Engineer: The target is a nucleotidyltransferase family protein from Williamsia sterculiae, possibly a single domain of it.

The target sequence is: MLQDGGVRRSHALSSTALSSTATFLDEIRQNPMIVRLVDELPALDLPDWFVAGGALMQTVWNVRTRRPVNHGILDYDVLYFDDSDLSEAAEQVVIDRVAAVFGADVQIRNQARVHHWYADKFGMDSPVRPLRDSRDGIDQFVAPCVAVGVTRSDDGELTVYAPFGLDDMNTMIIRHNVARASREAFDAKATRWRSRWPEVTID

The starting design, an 80-residue minibinder, is: MRAYEAELLRVRRKGDNVRINAVLKNLAGEVRLVRAYVRRGADLRSAKFSNAYYYTPESARDMLDAIAEDFGDEIEPYLR

Backbone model:
Amino acid sequence: MLQDGGVRRSHALSSTALSSTATFLDEIRQNPMIVRLVDELPALDLPDWFVAGGALMQTVWNVRTRRPVNHGILDYDVLYFDDSDLSEAAEQVVIDRVAAVFGADVQIRNQARVHHWYADKFGMDSPVRPLRDSRDGIDQFVAPCVAVGVTRSDDGELTVYAPFGLDDMNTMIIRHNVARASREAFDAKATRWRSRWPEVTID
Amino acid sequence: MRAYEAELLRVRRKGDNVRINAVLKNLAGEVRLVRAYVRRGADLRSAKFSNAYYYTPESARDMLDAIAEDFGDEIEPYLR
């Protein structure tokens, strides 16, 4: 008997990529908070928004390991990119609105401002250049397995951005994104992830 | 006492339709962000919510009633 992955891989590269994205979307739709975020965030007209990072990966891991869908999920990260007003006050208005609508578990950050905040959170200097969009922000996540975002296109379809693909997430492999993030920040996250999902392999 | 409190976020013309973005809060304190579309020249209360994954016909009417009562005058110029 062929293994599930073997059958899909034998059909074509394009078919495999589409099947992996479709599977990922089906898996994250099992989390009602992610569904609510992608359905409601468009009403805020936030430029270049994504639901991104840990909650997506953690949902997939929970589904695949037959855990409760919200197991170990403490926060939902949302990105947007708005360089029309870089003040802290403008970002705070957005943060307050999102908290009032979705609750404190949803954290939102303007990727145009990440330079100022980044060094304190990750224990390293911020990127040398300001980010150009939210996808630049996702590119800088600590590991390929968590460097994933979802948004809605103009036609209302969910769109996935996964600059390193979905293979590390799908096989539960944690590797350091050598292009960014301090080794210390990576190690701390990897340790916390393994404590909640012992199935992972830290590479 | 209405079933919802409403806050209008934005009104825009989008071709033959008017798009309405709003915040709705029910009596239990549950908050939702909505987008509604209505054809120009039509009654505001005939609007339809996009991506309304849980809205019953009753809750949709109650939300539109709140929007129309509080913001009808602000939206009306876009419907003409």
């Amino acid at each position: 008997m062929l293994q599930d992955g073997g059958v899909r891989r034998s059909h074509a590269l394009s078919s495999t990529a589409l099947s992996s994205t479709a599977t990922f979307l089906d898996e994250i739709r099992q989390n009602p908070m992610i569904v609510r975020l992608v359905d409601e965030l468009p009403a805020l007209d936030l430029p270049d928004w994504f639901v991104a990072g840990g909650a997506l990966m953690q949902t997939v891991w929970n589904v695949r390991t037959r855990r409760p869908v919200n197991h170990g999920i403490l926060d939902y990260d949302v990105l947007y990119f708005d360089d029309s007003d870089l003040s802290e006050a403008a970002e705070q208005v957005v943060i307050d609105r999102v908290a009032a609508v979705f609750g404190a578990d949803v954290q939102i950050r303007n990727q145009a401002r990440v330079h100022h905040w980044y060094a304190d959170k990750f224990g390293m200097d911020s990127p040398v250049r300001p980010l150009r969009d939210s996808r630049d922000g996702i590119d800088q996540f600590v590991a390929p397995c968590v460097a994933v975002g979802v948004t809605r296109s103009d036609d209302g379809e969910l769109t996935v951005y996964a600059p390193f693909g979905l293979d590390d997430m799908n096989t539960m492999i944690i590797r350091h994104n050598v292009a960014r993030a301090s080794r210390e920040a990576f190690d701390a996250k990897a340790t916390r992830w393994r404590s909640r999902w012992p199935e992972v392999t830290i590479d | 006492m209405r079933a919802y409190e409403a806050e209008l976020l934005r009104v825009r013309r989008k071709g033959d339709n008017v798009r309405i973005n709003a915040v709705l809060k029910n009596l239990a304190g549950e908050v939702r962000l909505v987008r509604a579309y209505v054809r120009r020249g039509a009654d505001l209360r005939s609007a339809k919510f996009s991506n309304a994954y849980y809205y019953t016909p009753e809750s949709a009417r109650d939300m539109l009633d709140a929007i129309a009562e509080d913001f009808g005058d602000e939206i009306e110029p876009y419907l003409r």

What is the site like?

Analyst: It is mostly helical. One stretch of the target presents R36, the acidic D39 and E40, and the nonpolar P42, A43 and L44, followed by D45 in a loop. R97, V101 and F102 lie alongside. All structures and binding outcomes here are predictions from modeled complexes, not measurements.

The binder meets this site with three strands. On the first, E7 and R10 form salt bridges with target R97 and D45, respectively. On the second, R19 and N21 also engage D45. On the third, the backbones of V31 and L33 hydrogen-bond to target R36 and E40, R32 pairs with E40, and R35 rests against P42 and A43.

Engineer: Call the best design so far the template. What does the replacement L33→R do to it?

Analyst: That candidate ranks far worse. The binder's leucine lies against target E40, L44, V101 and F102, whereas the arginine version cannot be placed reliably. A long, charged side chain probably suits this largely nonpolar patch poorly.

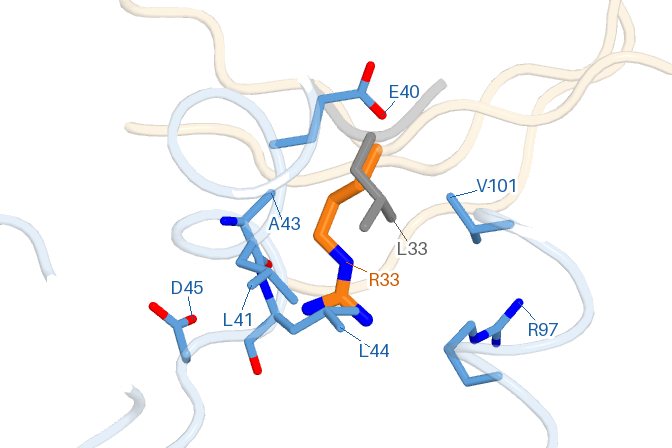
L33→R laid onto the template's pose, with the old side chain gray, the new one orange and target residues, including E40, L44 and V101, blue. Throughout, dashed lines are the polar contacts of just the one model drawn; the text counts only contacts that most of the models share.

Engineer: And L33→I?

Analyst: It scores far below the template. There is no trustworthy pose to inspect, but isoleucine is about as hydrophobic as leucine, which points to shape. It branches right beside the backbone, and may crowd the spot where the strand bonds to target E40.

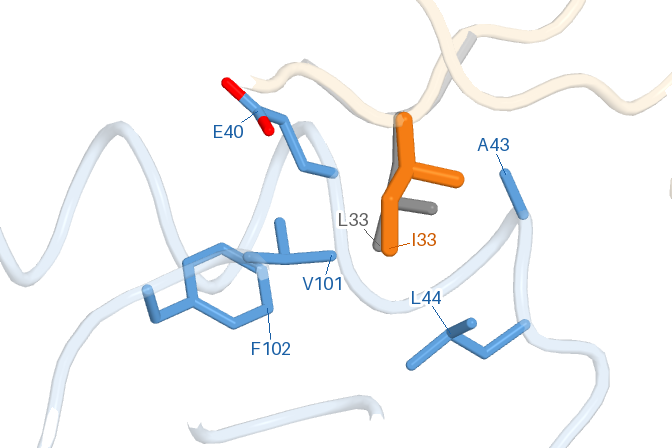
L33→I near target E40, L44, V101 and F102.

Engineer: What about E7→Y, on the first strand?

Analyst: The predicted effect is strongly negative. Glutamate pairs with target R97, a charge attraction that neutral tyrosine cannot supply. That loss is a plausible cause, though the new complex is too uncertain to read.

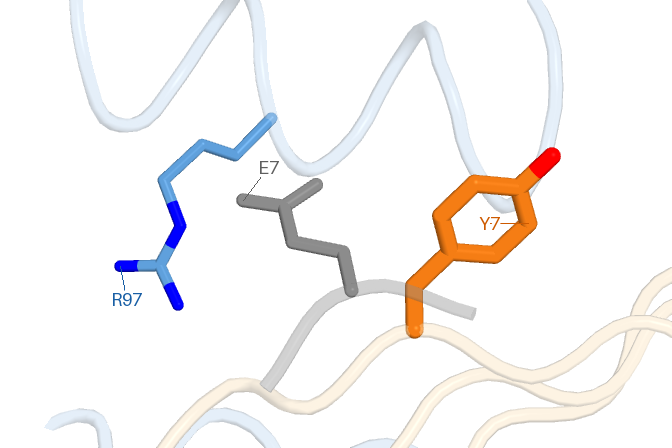
E7→Y beside target R97.

Engineer: How does E7→I fare?

Analyst: It also ranks far worse, with no dependable placement. An aromatic and an aliphatic replacement both remove the charge facing target R97, so I infer that the salt bridge matters.

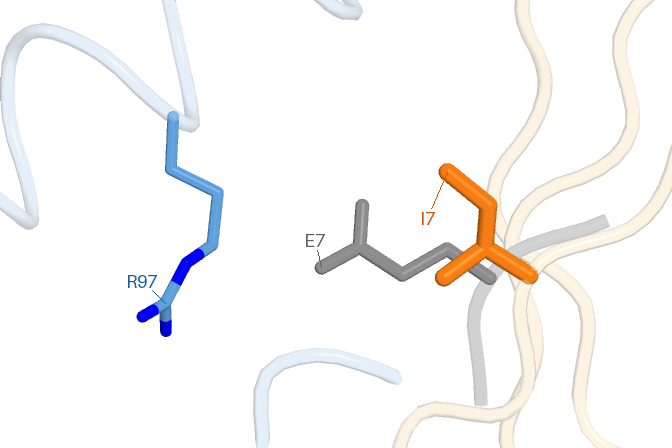
E7→I beside target R97.

Engineer: What happens with L9→F, on the same strand?

Analyst: It is predicted to impair binding greatly. The leucine only grazes target A43, L44 and R97, and the model finds no convincing arrangement with phenylalanine. The rigid ring may be hard to accommodate, but such light contacts do not explain so large a drop.

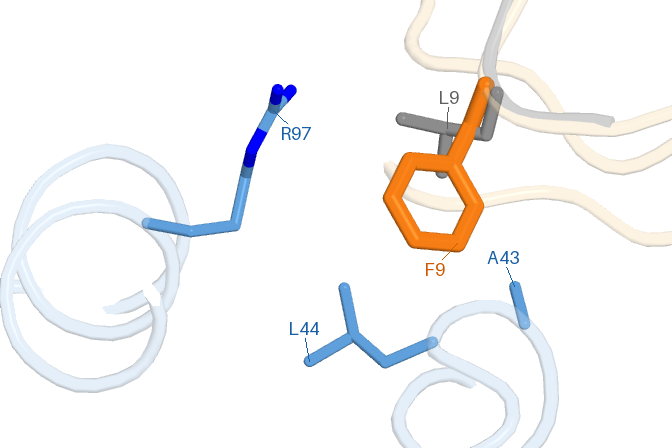
L9→F near target A43, L44 and R97.

Engineer: Suppose L33→G comes together with N51→S, in a binder loop.

Analyst: That candidate is much less likely to bind, by the model, and its pose is unresolved. Glycine removes the leucine's packing and tends to loosen a strand, while serine replaces an asparagine that just brushes target D39. Their effects cannot be separated.

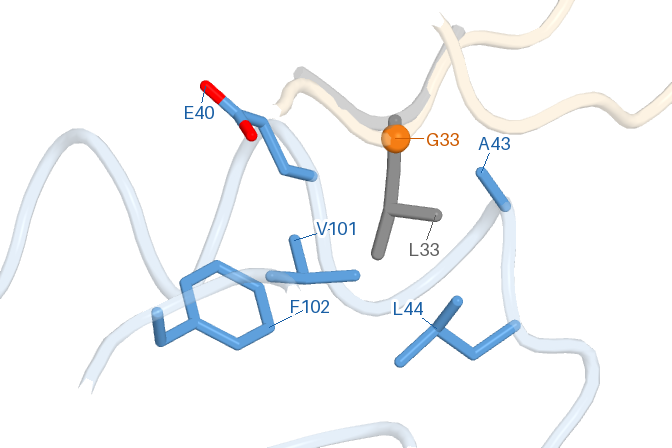
L33→G near target E40, L44, V101 and F102.

Engineer: What does A28→D do?

Analyst: It ranks better and becomes the template. Neither alanine nor aspartate at this binder loop position keeps a lasting contact with the target, so the interface contacts do not explain the gain.

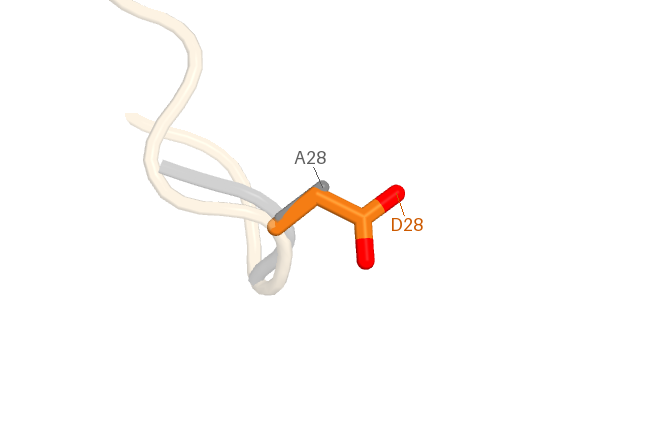
A28→D, with no target residue near enough to draw.

Engineer: With D28 in place, what about L33→A together with R35→F?

Analyst: The pair is predicted to improve binding, and both are carried forward. A33 keeps the backbone hydrogen bond to target E40 and still touches L44, but gives up the leucine's other packing. F35 covers target P42 and A43 as the arginine did, and an aromatic ring is a reasonable match for those nonpolar residues. Binder R19 also gains a hydrogen bond to the backbone of target P42. This candidate alone cannot say which replacement helps.

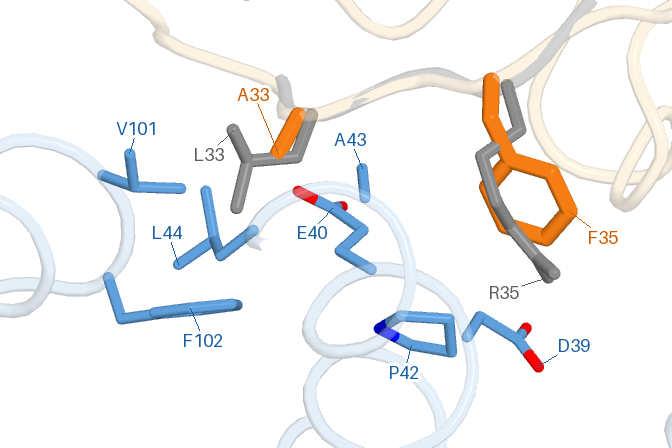
L33→A and R35→F near target E40, P42, A43 and L44.

Engineer: What if A33→L is made while F35 stays?

Analyst: It scores below the template. Leucine regains its packing against target E40, V101 and F102, and the backbone bond persists. With F35 present, then, alanine is preferred despite touching less. Perhaps the smaller side chain lets the strand settle more comfortably against the helix.

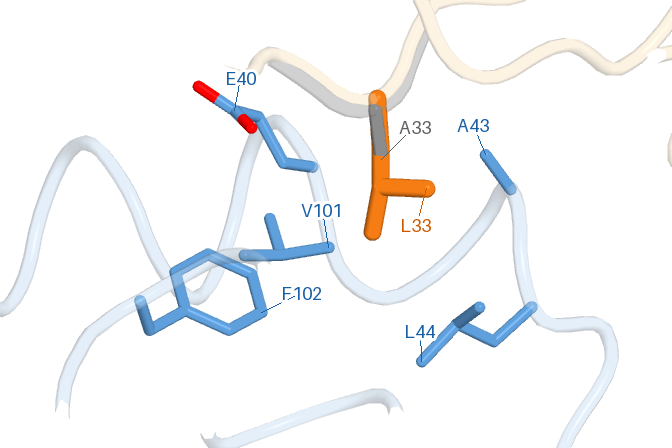
A33→L near target E40, L44, V101 and F102.

Engineer: How about Y54→R, in a binder loop?

Analyst: The predicted effect is positive, and R54 joins the template. Tyrosine simply leans on target D39. Arginine keeps that contact and adds salt bridges to both D39 and E40, although binder R32 stops packing against target R36. The likely benefit is a positive charge placed beside neighboring acids.

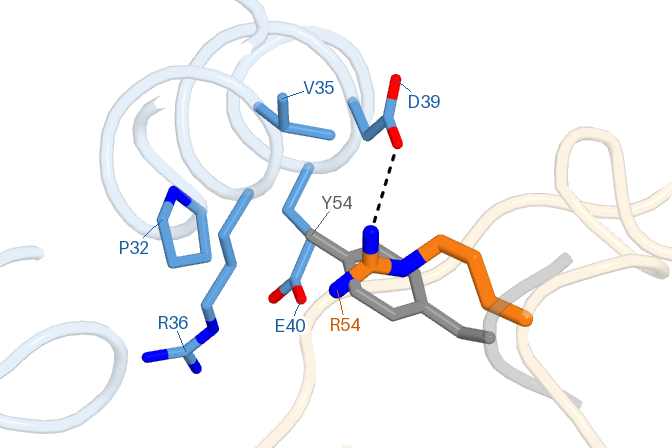
Y54→R near target R36, D39 and E40.

Engineer: And N51→R, close by?

Analyst: This candidate ranks worse. In the current template, N51 packs against target D39 and hydrogen-bonds to its backbone. Arginine trades that bond for a salt bridge to D39 and a bond to the backbone of target G156. It also presses against target R152, another positive charge, and binder Y53 loses its hydrogen bond to D39. The repulsion and lost bonds seem to outweigh the additions.

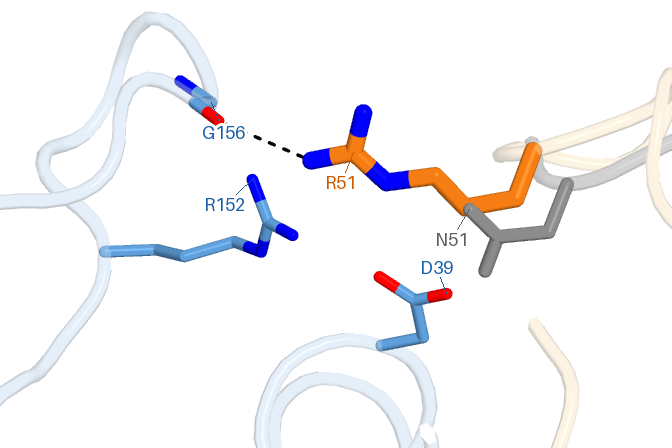
N51→R among target D39, R152 and G156.

Engineer: What does L9→F do on this template?

Analyst: Binding is predicted to be impaired. This time the ring can be placed, packing against target L44 and R97, which leucine hardly reaches. Binder R10 gains packing against target D45, while binder N51 loses its packing against D39. The extra bulk may shift the binder at the expense of contacts elsewhere.

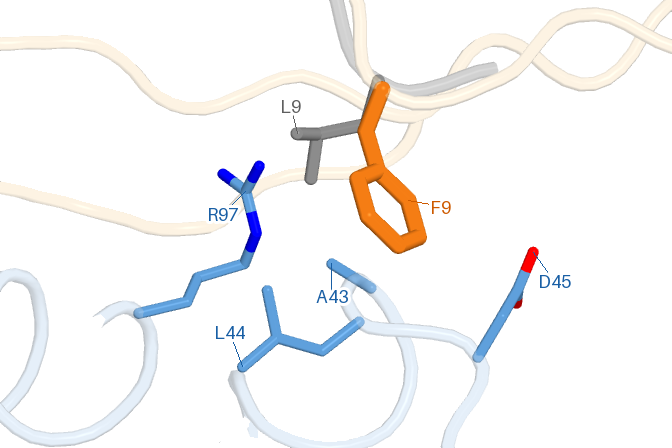
L9→F near target A43, L44, D45 and R97.

Engineer: What about A33→L with F35→R, restoring both starting residues?

Analyst: By the model, that is less likely to bind. Leucine again reaches target L44, V101 and F102. R35 bonds to the backbone of target P42 and pairs with D45, but lacks the ring's contact with A43, and binder R19 loses its own bond to P42. The two arginines may compete, though the drop cannot be assigned to either replacement alone.

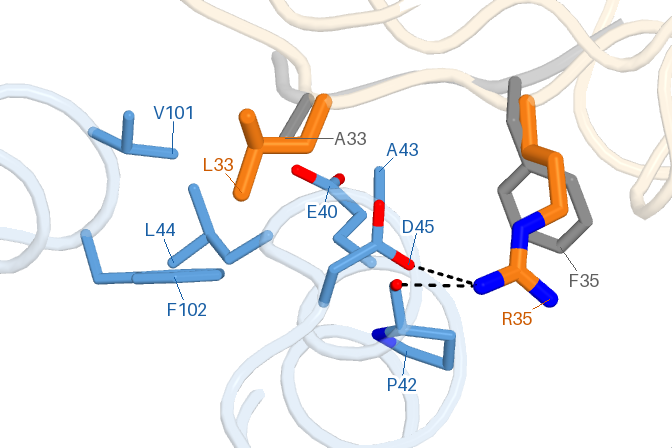
A33→L and F35→R near target E40, P42, L44 and D45.

Engineer: How does A33→I fare?

Analyst: It scores far below the template. Here A33 contributes just its backbone bond to target E40, and with isoleucine the model cannot settle on a placement. Isoleucine now fares badly in place of either leucine or alanine, which supports the idea that its branching crowds this spot.

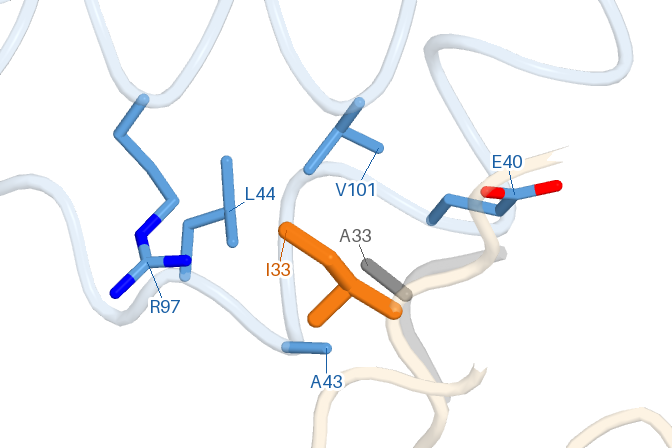
A33→I laid onto the template's pose near target E40, L44 and V101.

Engineer: And A33→L alone, now that R54 is present?

Analyst: It ranks worse. Leucine keeps the alanine's backbone bond and adds packing against target E40, A43, L44, V101 and F102, so once again more contact does not bring a better prediction.

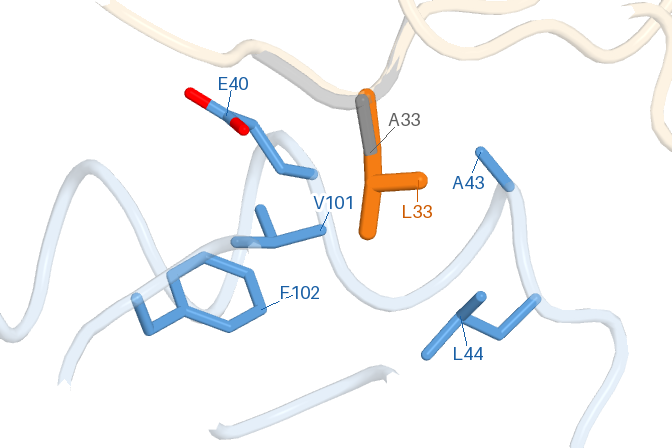
A33→L near target E40, A43, L44, V101 and F102.

Engineer: What does A33→W do?

Analyst: The predicted effect is strongly negative. No reliable pose emerges, so the fate of the backbone bond to target E40 is unknown. Tryptophan is probably too large for the space between the binder strand and target L44, V101 and F102.

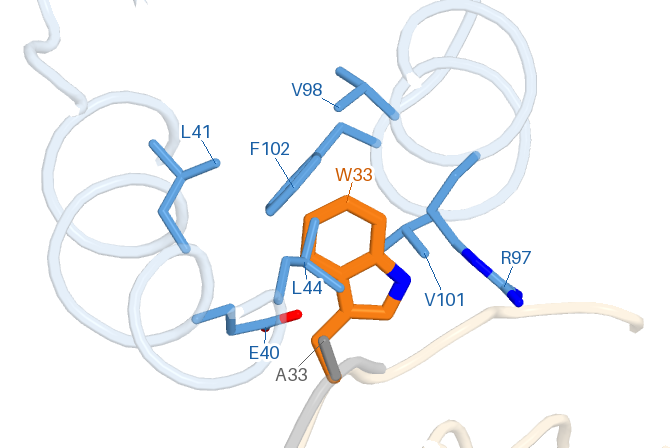
A33→W laid onto the template's pose near target E40, L44, V101 and F102.

Engineer: Which design is best overall?

Analyst: The one carrying A28→D, L33→A, R35→F and Y54→R. It ranks far better than the start, and its interface is predicted with confidence.

Its sequence is: MRAYEAELLRVRRKGDNVRINAVLKNLDGEVRAVFAYVRRGADLRSAKFSNAYRYTPESARDMLDAIAEDFGDEIEPYLR

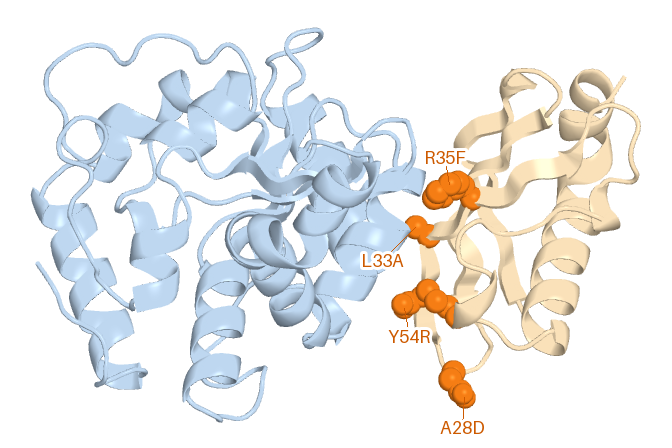
The whole final complex, with the target pale blue, the binder pale orange and the side chains that differ from the start as orange spheres.

Engineer: So what does this target want from a binder?

Analyst: The predictions favor a strand held against the target helix by backbone hydrogen bonds, from binder V31 to target R36 and from binder A33 to target E40. They favor alanine at position 33, together with an aromatic F35 over target P42 and A43, while binder V23 and V31 cover target V101.

Around that center, they favor complementary charges. Binder E7 faces target R97, binder R10 and R12 face D45, binder R32 faces E40, and binder R54 reaches both D39 and E40. Further hydrogen bonds run from binder R19 to the backbone of target P42, from binder N21 to D45 and the A43 backbone, and from binder N51 and Y53 to D39. Aspartate at binder position 28 is favored too, for no reason the contacts reveal.

The predictions disfavor losing the acid at binder position 7, phenylalanine at 9, and arginine at 51, where it meets target R152. At position 33, leucine is tolerated but scores below alanine when F35 is present, and isoleucine, arginine and tryptophan fare far worse. At this site, fit and well-placed charge appear to matter more than added contact.